# Designing a nanobody against an HTH hxlR-type domain-containing protein

The target was an HTH hxlR-type domain-containing protein, with this sequence: MTDLDLDTFAADGTRICSIADALELIGDRWSLLVVREIGFEVHRFDQIRTRTGAPRQMLAARLRKLEEVGVVERRKYQDRPERYEYVLTEAGRALFPVLVDLRKWGERFAPSRPVRRPDGDLAGGGTGGATGGVTDTLG

The starting nanobody, numbered sequentially along its chain, was: QVQLQESGGGLVQAGGSLRLSCKASGIVSSIALTTWYRQAPGKERELVALIFRDGFPYTVDSVKGRFTISRDNVQNTVYLEMNNLKPEDTAVYYCNAYLRGSSKSYWGQGTQVTVSS

Folding the sequences together gives this model.
Amino acid sequence: MTDLDLDTFAADGTRICSIADALELIGDRWSLLVVREIGFEVHRFDQIRTRTGAPRQMLAARLRKLEEVGVVERRKYQDRPERYEYVLTEAGRALFPVLVDLRKWGERFAPSRPVRRPDGDLAGGGTGGATGGVTDTLG
Amino acid sequence: QVQLQESGGGLVQAGGSLRLSCKASGIVSSIALTTWYRQAPGKERELVALIFRDGFPYTVDSVKGRFTISRDNVQNTVYLEMNNLKPEDTAVYYCNAYLRGSSKSYWGQGTQVTVSS
């Protein structure tokens, strides 16, 4: 018997499972993108907002939720005025293999838009003239 | 700029061990995350292990207990210790380094690992 056979159902027939539990924490538009940036050591609110494109209020809400559930934590880096930066917890770091697989799925099945990279390569649309290693596996 | 050079690959019998090295040069303080991938013939490249700049390691389940990733900040080198090797571990192994504050990454040229039965 596997853990799949131990899944339970709510009274209304809804499946209760660990995937659903994870999505309650990280299953929105922004959370995994925020985790990715913080793992790249983008630690400050305004920088994270720029890199994710998240609206200010949305990012504030997501960071608060991620902190409450133990995916990120705040670290004070300035006293006057008090300023904080965000770092990943162990739980947050453990999401990186998930990000790798999500990127792999997205490259194969999700439409990509062409963008001009600083070094001249097109992102998401192909590896064009570049070595097989030019395209970033997490971005 | 960062440059990566893998070494330590080769031919080994099943059950044997190898230690791969990924030596970084250039602006090595800019590296946030180093990963090891492998690609077997006819297969897609797959994650094997990763390590954050602060030393937090992760290995995928298929190699957990057999492979260990670690780093030496003095040598600017990330290691992949591979024990109890199996023929299915045969692949070209690549390291990749993600830069702090960037989605940009750099690849090494790869090192061949061949495990004979």
């Amino acid at each position: 018997m596997t853990d799949l056979d131990l899944d339970t159902f709510a009274a209304d027939g809804t499946r209760i499972c660990s995937i659903a539990d994870a999505l309650e924490l990280i299953g929105d538009r922004w959370s995994l993108l925020v985790v990715r940036e913080i793992g790249f050591e983008v630690h400050r609110f305004d920088q994270i907002r720029t890199r994710t494109g998240a609206p200010r209020q949305m990012l504030a809400a997501r960071l608060r939720k991620l902190e409450e559930v133990g995916v990120v934590e705040r670290r004070k880096y300035q006293d006057r005025p008090e300023r904080y930066e965000y770092v990943l917890t162990e739980a947050g770091r453990a999401l990186f293999p998930v990000l790798v697989d999500l990127r792999k799925w997205g490259e194969r099945f999700a439409p990509s838009r062409p963008v001009r990279r600083p070094d001249g390569d097109l992102a998401g649309g192909g590896t064009g003239g570049a070595t097989g290693g030019v395209t970033d596996t997490l971005g | 700029q960062v440059q990566l050079q893998e070494s330590g690959g080769g031919l080994v019998q099943a059950g044997g061990s190898l230690r791969l090295s990924c030596k970084a040069s250039g602006i090595v303080s800019s590296i946030a995350l180093t990963t090891w991938y492998r690609q077997a013939p006819g297969k897609e490249r797959e994650l094997v292990a990763l390590i954050f700049r602060d030393g937090f390691p992760y290995t995928v389940d298929s190699v957990k207990g057999r492979f260990t990733i670690s780093r030496d900040n003095v040598q600017n080198t990330v290691y992949l210790e591979m024990n109890n090797l199996k023929p299915e571990d045969t692949a070209v192994y690549y390291c990749n380094a993600y830069l702090r504050g960037s989605s940009k990454s750099y690849w090494g040229q790869g090192t061949q690992v061949t495990v004979s039965s």

All structures and binding outcomes here are computational predictions, and none was measured in an assay.

## Asp54 to Met

Mutating the binder's Asp54 to Met was predicted to make it a much weaker binder than the starting design. In CDR2, Asp54 had formed a salt bridge with the target's Arg93, whereas the uncharged methionine found no lasting partner. The binder's Ser105 gained a hydrogen bond to the backbone of target Asp136, but contacts with the target's Glu41, Glu90 and Thr137 fell away. A negative charge beside Arg93 seemed valuable, and Asp54 stayed.

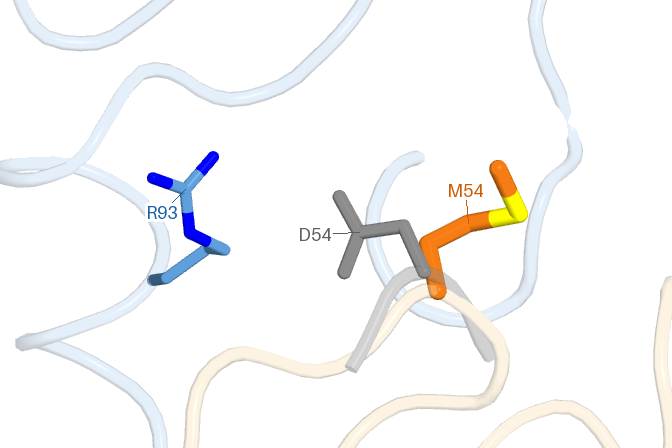
Asp54 to Met beside the target's Arg93, with the old side chain in gray, the new one in orange and target residues in blue. Each close-up shows one of several predicted models, with close polar atoms joined by dashes; the description keeps to bonds found in a majority of the models.

## Phe52 to Glu and Lys104 to Pro

When the binder's Phe52 became Glu and its Lys104 became Pro, predicted binding weakened sharply, and the complex could not be modelled reliably. Phe52, in CDR2, had rested against the target's Arg93 and Phe96, while Lys104, in CDR3, only grazed target Asp136. Burying a charge against Phe96 could be costly, and proline could have distorted CDR3. Either might explain the result, and neither was kept.

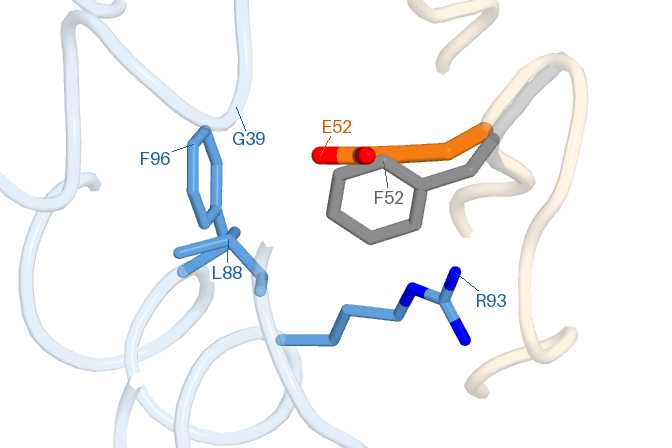
Phe52 to Glu, with the variant laid onto the earlier pose near the target's Gly39, Leu88, Arg93 and Phe96.

## Ala32 to Gly and Gly101 to Ala

Substituting Gly for Ala32 and Ala for Gly101 reduced the binder's predicted affinity. Ala32, in CDR1, had nestled against the target's Phe40 and Glu41. Gly101, in CDR3, had used its backbone to hydrogen-bond with the backbone of target Phe40 and with Arg51. Both replacements merely brushed Glu41.

The binder also shifted, losing the salt bridges from its Glu44 to the target's Lys104 and Arg108 and bringing its Arg100 near the like-charged target Arg75. The blame could not be divided between the mutations, and both were dropped.

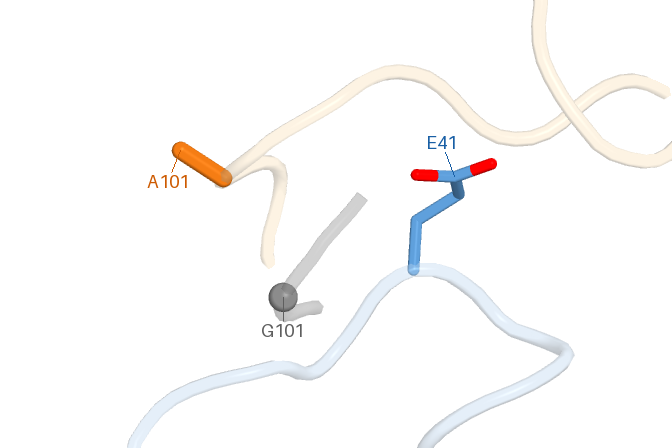
Gly101 to Ala near the target's Glu41, with the old binder laid onto the new pose.

## Gly101 to Ile and Ser102 to Trp

The next design paired Gly101 to Ile with Ser102 to Trp in CDR3, which tended to worsen modelled binding. Ile101 kept the backbone hydrogen bond to the target's Arg51 but lost the one to Phe40. Ser102 had lightly touched both of those residues, and the far larger tryptophan only skimmed Arg51.

Both replacements for Gly101 had lost the Phe40 bond, suggesting that glycine let the loop approach closely, though neither was tested alone. The starting design remained the best so far.

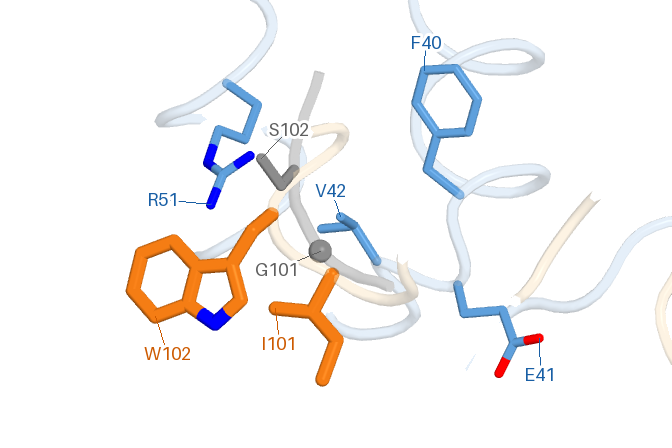
Gly101 to Ile and Ser102 to Trp near the target's Phe40, Glu41, Val42 and Arg51.

## Phe56 to Trp

The predicted effect of Phe56 to Trp on affinity was beneficial. This CDR2 residue had lain against Glu90 and Arg93 on a target helix, and tryptophan kept those contacts while also reaching Ala94. Its broader ring probably covered more of the helix, including the nonpolar stems of the charged side chains. The gain came even though the binder's Glu44 lost its salt bridge to target Lys104. This became the best design so far.

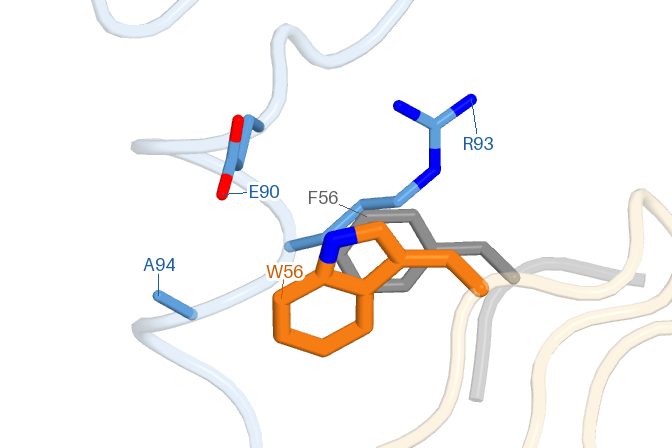
Phe56 to Trp beside the target's Glu90, Arg93 and Ala94.

## Leu33 to Gly and Asn96 to Tyr

Changing Leu33 to Gly and Asn96 to Tyr was predicted to leave the binder far less potent than the best design so far, and no dependable binding arrangement emerged. Leu33, in CDR1, had leaned on the target's Phe96, while Asn96, in CDR3, made only glancing contact with target Asp136. Glycine may have left a hydrophobic gap, or tyrosine may have crowded the interface. The pair was discarded.

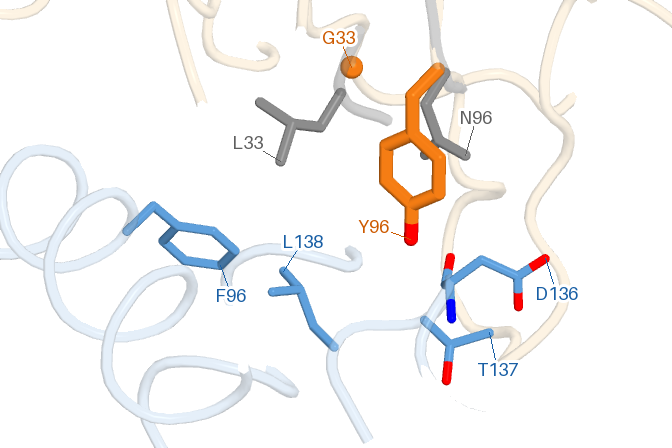
Asn96 to Tyr and Leu33 to Gly, laid onto the earlier pose near the target's Phe96, Asp136, Thr137 and Leu138.

## Leu33 to Met

With Leu33 changed to Met, binding was expected to persist essentially unchanged. Methionine met the target's Phe96 just as leucine had, so another nonpolar side chain of similar size apparently did the same job. With nothing gained, Leu33 stayed.

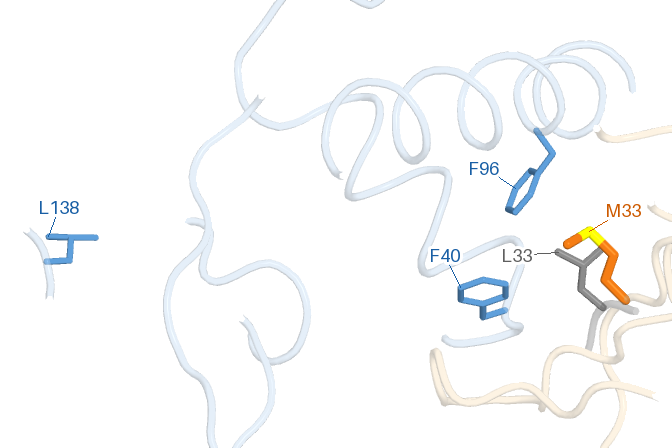
Leu33 to Met near the target's Phe40, Phe96 and Leu138.

## Leu33 to Gln and Ser102 to Ala

The combination of Leu33 to Gln and Ser102 to Ala lowered predicted affinity. Gln33 touched the target's Phe40 as well as Phe96, and Ala102 sat more firmly on Phe40 than serine had. The binder moved, restoring the salt bridge from its Glu44 to target Lys104 but separating its Leu50 from target Pro97.

A polar amide may have been a poor fit between aromatic rings, although the second mutation and the movement left that uncertain. Neither mutation was carried forward.

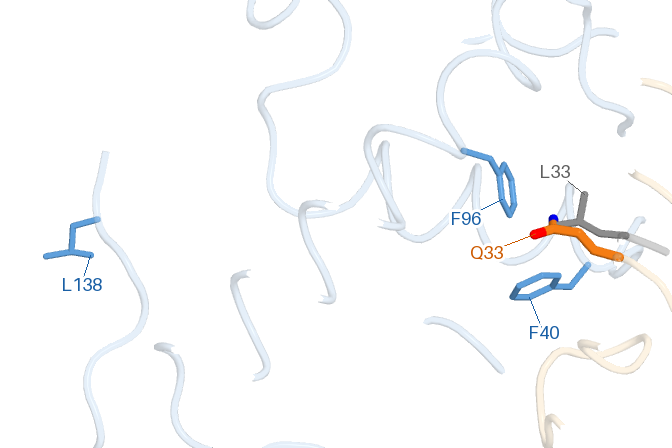
Leu33 to Gln near the target's Phe40, Phe96 and Leu138.

## Leu33 to Ile

Leu33 to Ile, on its own, left modelled binding about where it was. Isoleucine reached the target's Phe40 in addition to Phe96, but the binder's Tyr37 and Leu50 lost their contacts with target Val100 and Pro97, respectively. These changes may have cancelled out. The position seemed tolerant of medium-sized hydrophobic residues, and leucine was retained.

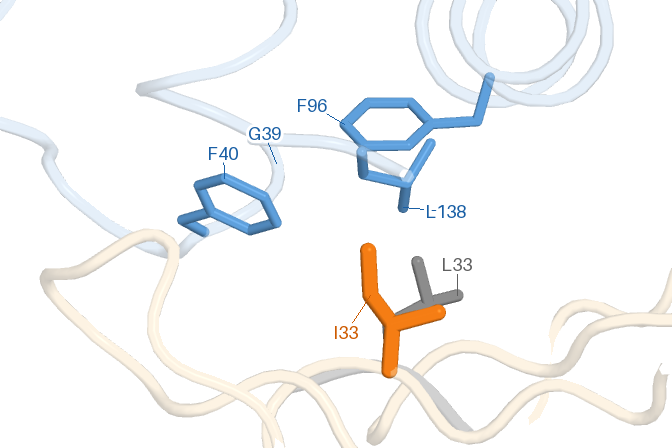
Leu33 to Ile near the target's Gly39, Phe40, Phe96 and Leu138.

## Arg100 to Ala and Ser105 to Gly

Together, Arg100 to Ala and Ser105 to Gly had a favorable effect on computed affinity. Ala100 stayed against the target's Glu41 but gave up arginine's salt bridge to it. Ser105 had grazed the target's Asp136 and Thr137, and glycine grazed only Thr137. Nearby, the binder's Tyr98 recovered a hydrogen bond to the backbone of target Leu138 that had been present in the starting design.

Smaller side chains may have let CDR3 settle better, but neither mutation could be credited individually. Both were carried forward in the new best design so far.

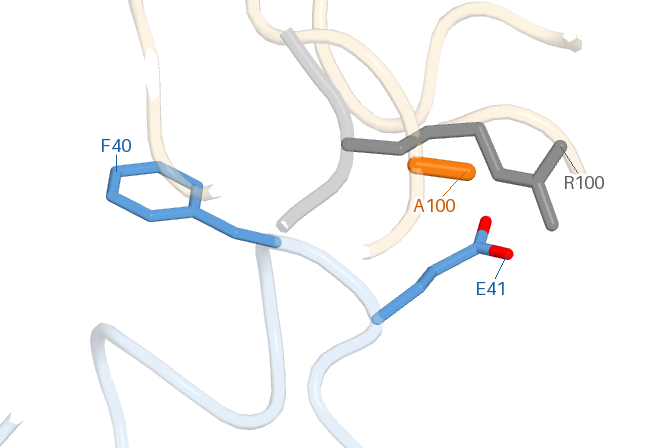
Arg100 to Ala beside the target's Phe40 and Glu41.

## Gly105 to Ala

Mutating Gly105 to Ala was predicted to leave the binder about as potent as the best design so far. Alanine rested on the target's Asp136, whereas glycine had only brushed Thr137. There appeared to be room for a methyl group here but little benefit from it, so Gly105 stayed.

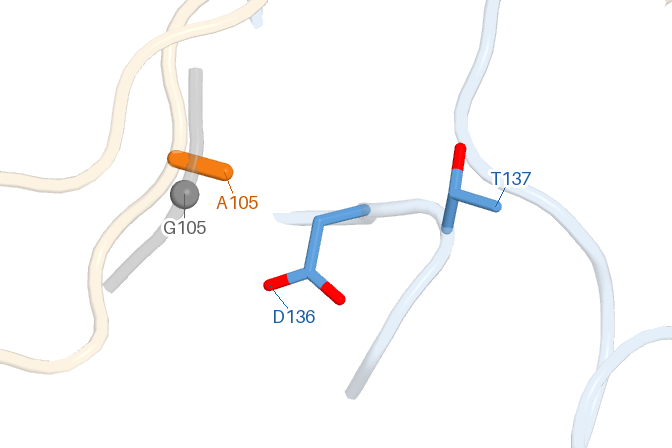
Gly105 to Ala near the target's Asp136 and Thr137.

## Ala32 to Gly and Tyr98 to Leu

When Ala32 to Gly was combined with Tyr98 to Leu, the predicted hold on the target weakened greatly. Tyr98, in CDR3, had spanned the target's Phe40, Thr137 and Leu138 and hydrogen-bonded to the Leu138 backbone. Leucine, shorter and lacking a hydroxyl, kept only Phe40. Gly32 again lost Phe40 and hardly reached Glu41.

The binder shifted, making some new contacts but losing others with the target's Gly39, Glu90 and Pro97. Tyrosine's reach between target loops probably mattered, though Gly32 may also have contributed. Both mutations were dropped.

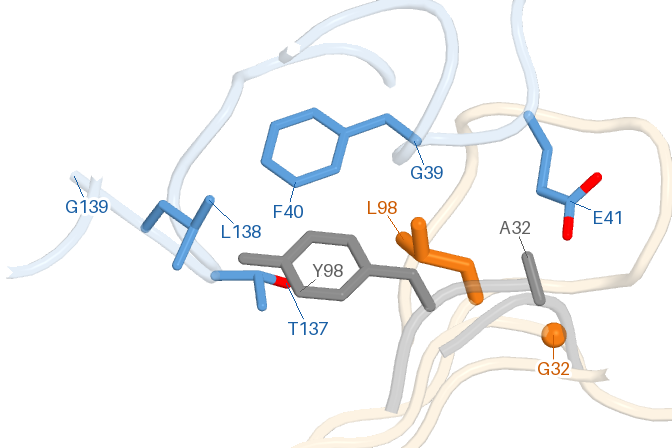
Tyr98 to Leu and Ala32 to Gly near the target's Gly39, Phe40, Glu41, Thr137, Leu138 and Gly139.

## Phe52 to Gly and Ala100 to Ile

Replacing Phe52 with Gly and Ala100 with Ile severely reduced predicted affinity and left the binder's placement uncertain. Phe52 had contacted the target's Gly39, Arg93 and Phe96, and Ala100 had touched Glu41. Both designs lacking the Phe52 ring had now fared badly, which suggested that it was an anchor, although each carried a second mutation. Phe52 and Ala100 stayed.

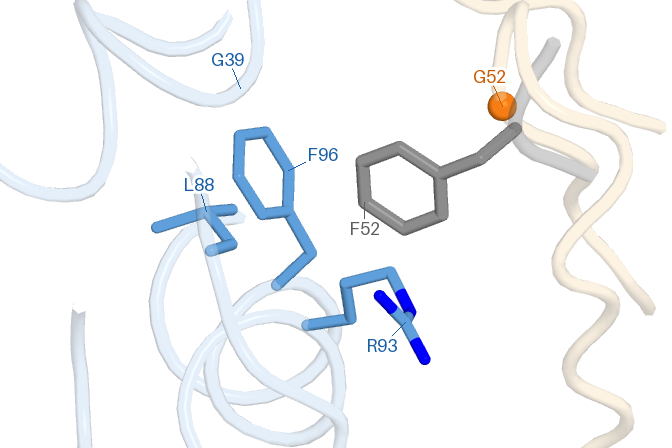
Phe52 to Gly, with the variant laid onto the earlier pose near the target's Gly39, Leu88, Arg93 and Phe96.

## Leu50 to Ser and Arg53 to Ile

Another design combined Leu50 to Ser with Arg53 to Ile in CDR2, which made modelled binding much worse. Leu50 had lightly touched the target's Phe96 and Pro97, while serine made no persistent contact. Ile53 lay against target Glu41 but could not replace arginine's salt bridge, and the binder shifted.

With Arg100 already gone, Glu41 was left without a positive partner. That was a plausible cause, as was the loss of nonpolar bulk at position 50. Neither mutation was kept.

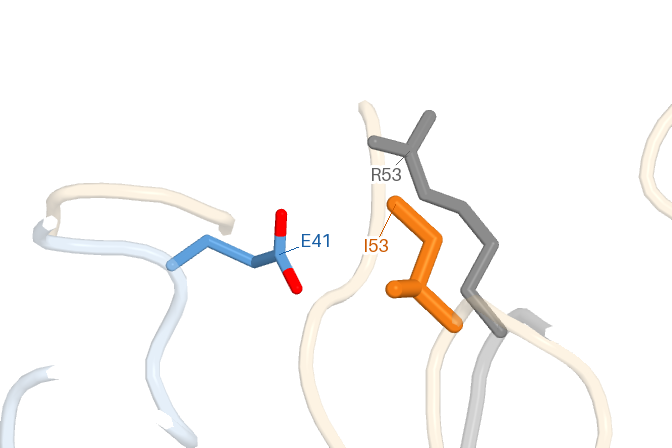
Arg53 to Ile beside the target's Glu41.

## Leu33 to Ile and Trp56 to Phe

The expected effect of Leu33 to Ile together with Trp56 to Phe was strongly detrimental. Ile33 again added contact with the target's Phe40 alongside Phe96. Phe56 kept Glu90 and Arg93 but fell short of Ala94, and the binder's Phe52 lost touch with target Gly39.

Ile33 alone had been neutral in an earlier design, so losing tryptophan was the likelier cause, though these modest contact changes did not explain so large a drop. Both mutations were discarded.

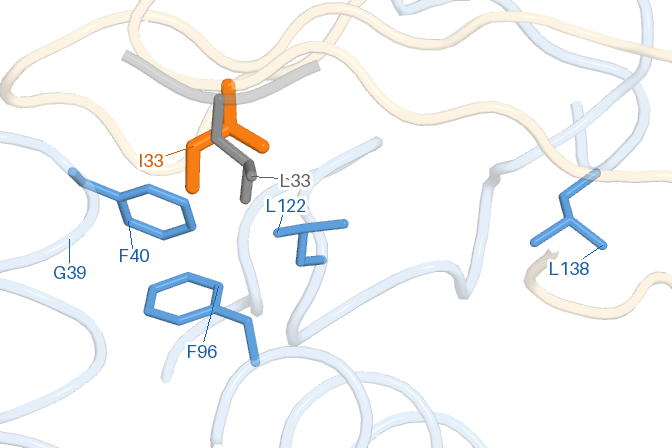
Leu33 to Ile near the target's Gly39, Phe40, Phe96, Leu122 and Leu138.

## The best design and what the target wants

The best design overall carried Phe56 to Trp, Arg100 to Ala and Ser105 to Gly. It had a confidently modelled interface and was predicted to bind far better than the starting nanobody.

Its sequence was: QVQLQESGGGLVQAGGSLRLSCKASGIVSSIALTTWYRQAPGKERELVALIFRDGWPYTVDSVKGRFTISRDNVQNTVYLEMNNLKPEDTAVYYCNAYLAGSSKGYWGQGTQVTVSS

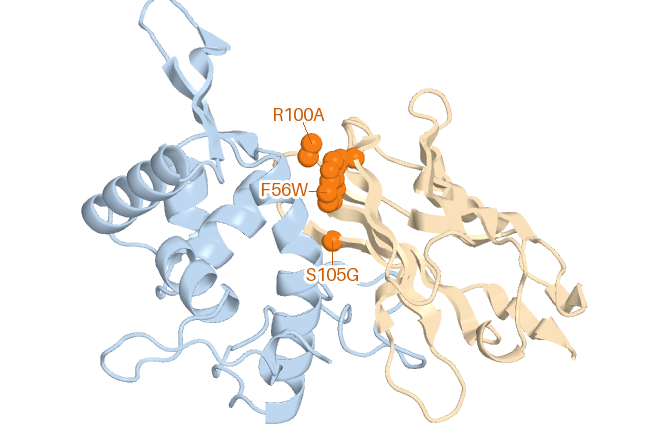
The whole final complex, with the target in pale blue, the binder in pale orange and side chains that differ from the start as orange spheres.

The predictions favored aromatic and nonpolar side chains along the target helix running from Glu90 to Val100. The binder's Trp56 covered Glu90, Arg93 and Ala94, its Phe52 met Arg93 and Phe96, and its Leu47 and Tyr58 sat against Pro97. Binder position 33, facing Phe96, accepted Leu, Met or Ile.

The favored design also paired opposite charges: binder Asp54 with target Arg93, binder Arg53 with target Glu41, and binder Glu44 with target Arg108. Asp54 had the most direct support, since it was mutated alone.

Around the target's Phe40 and Glu41, the predictions favored small residues in the binder's Ala32, Ala100 and Gly101, with Tyr98 reaching across to target Thr137 and Leu138. Binder position 105 accepted Gly or Ala.

They argued against removing the charges at binder positions 53 and 54, shrinking the aromatics at 52, 56 and 98, enlarging Gly101, or putting glycine or polar residues against the target's Phe96. Most of those warnings came from paired mutations, so they are less certain for any single position.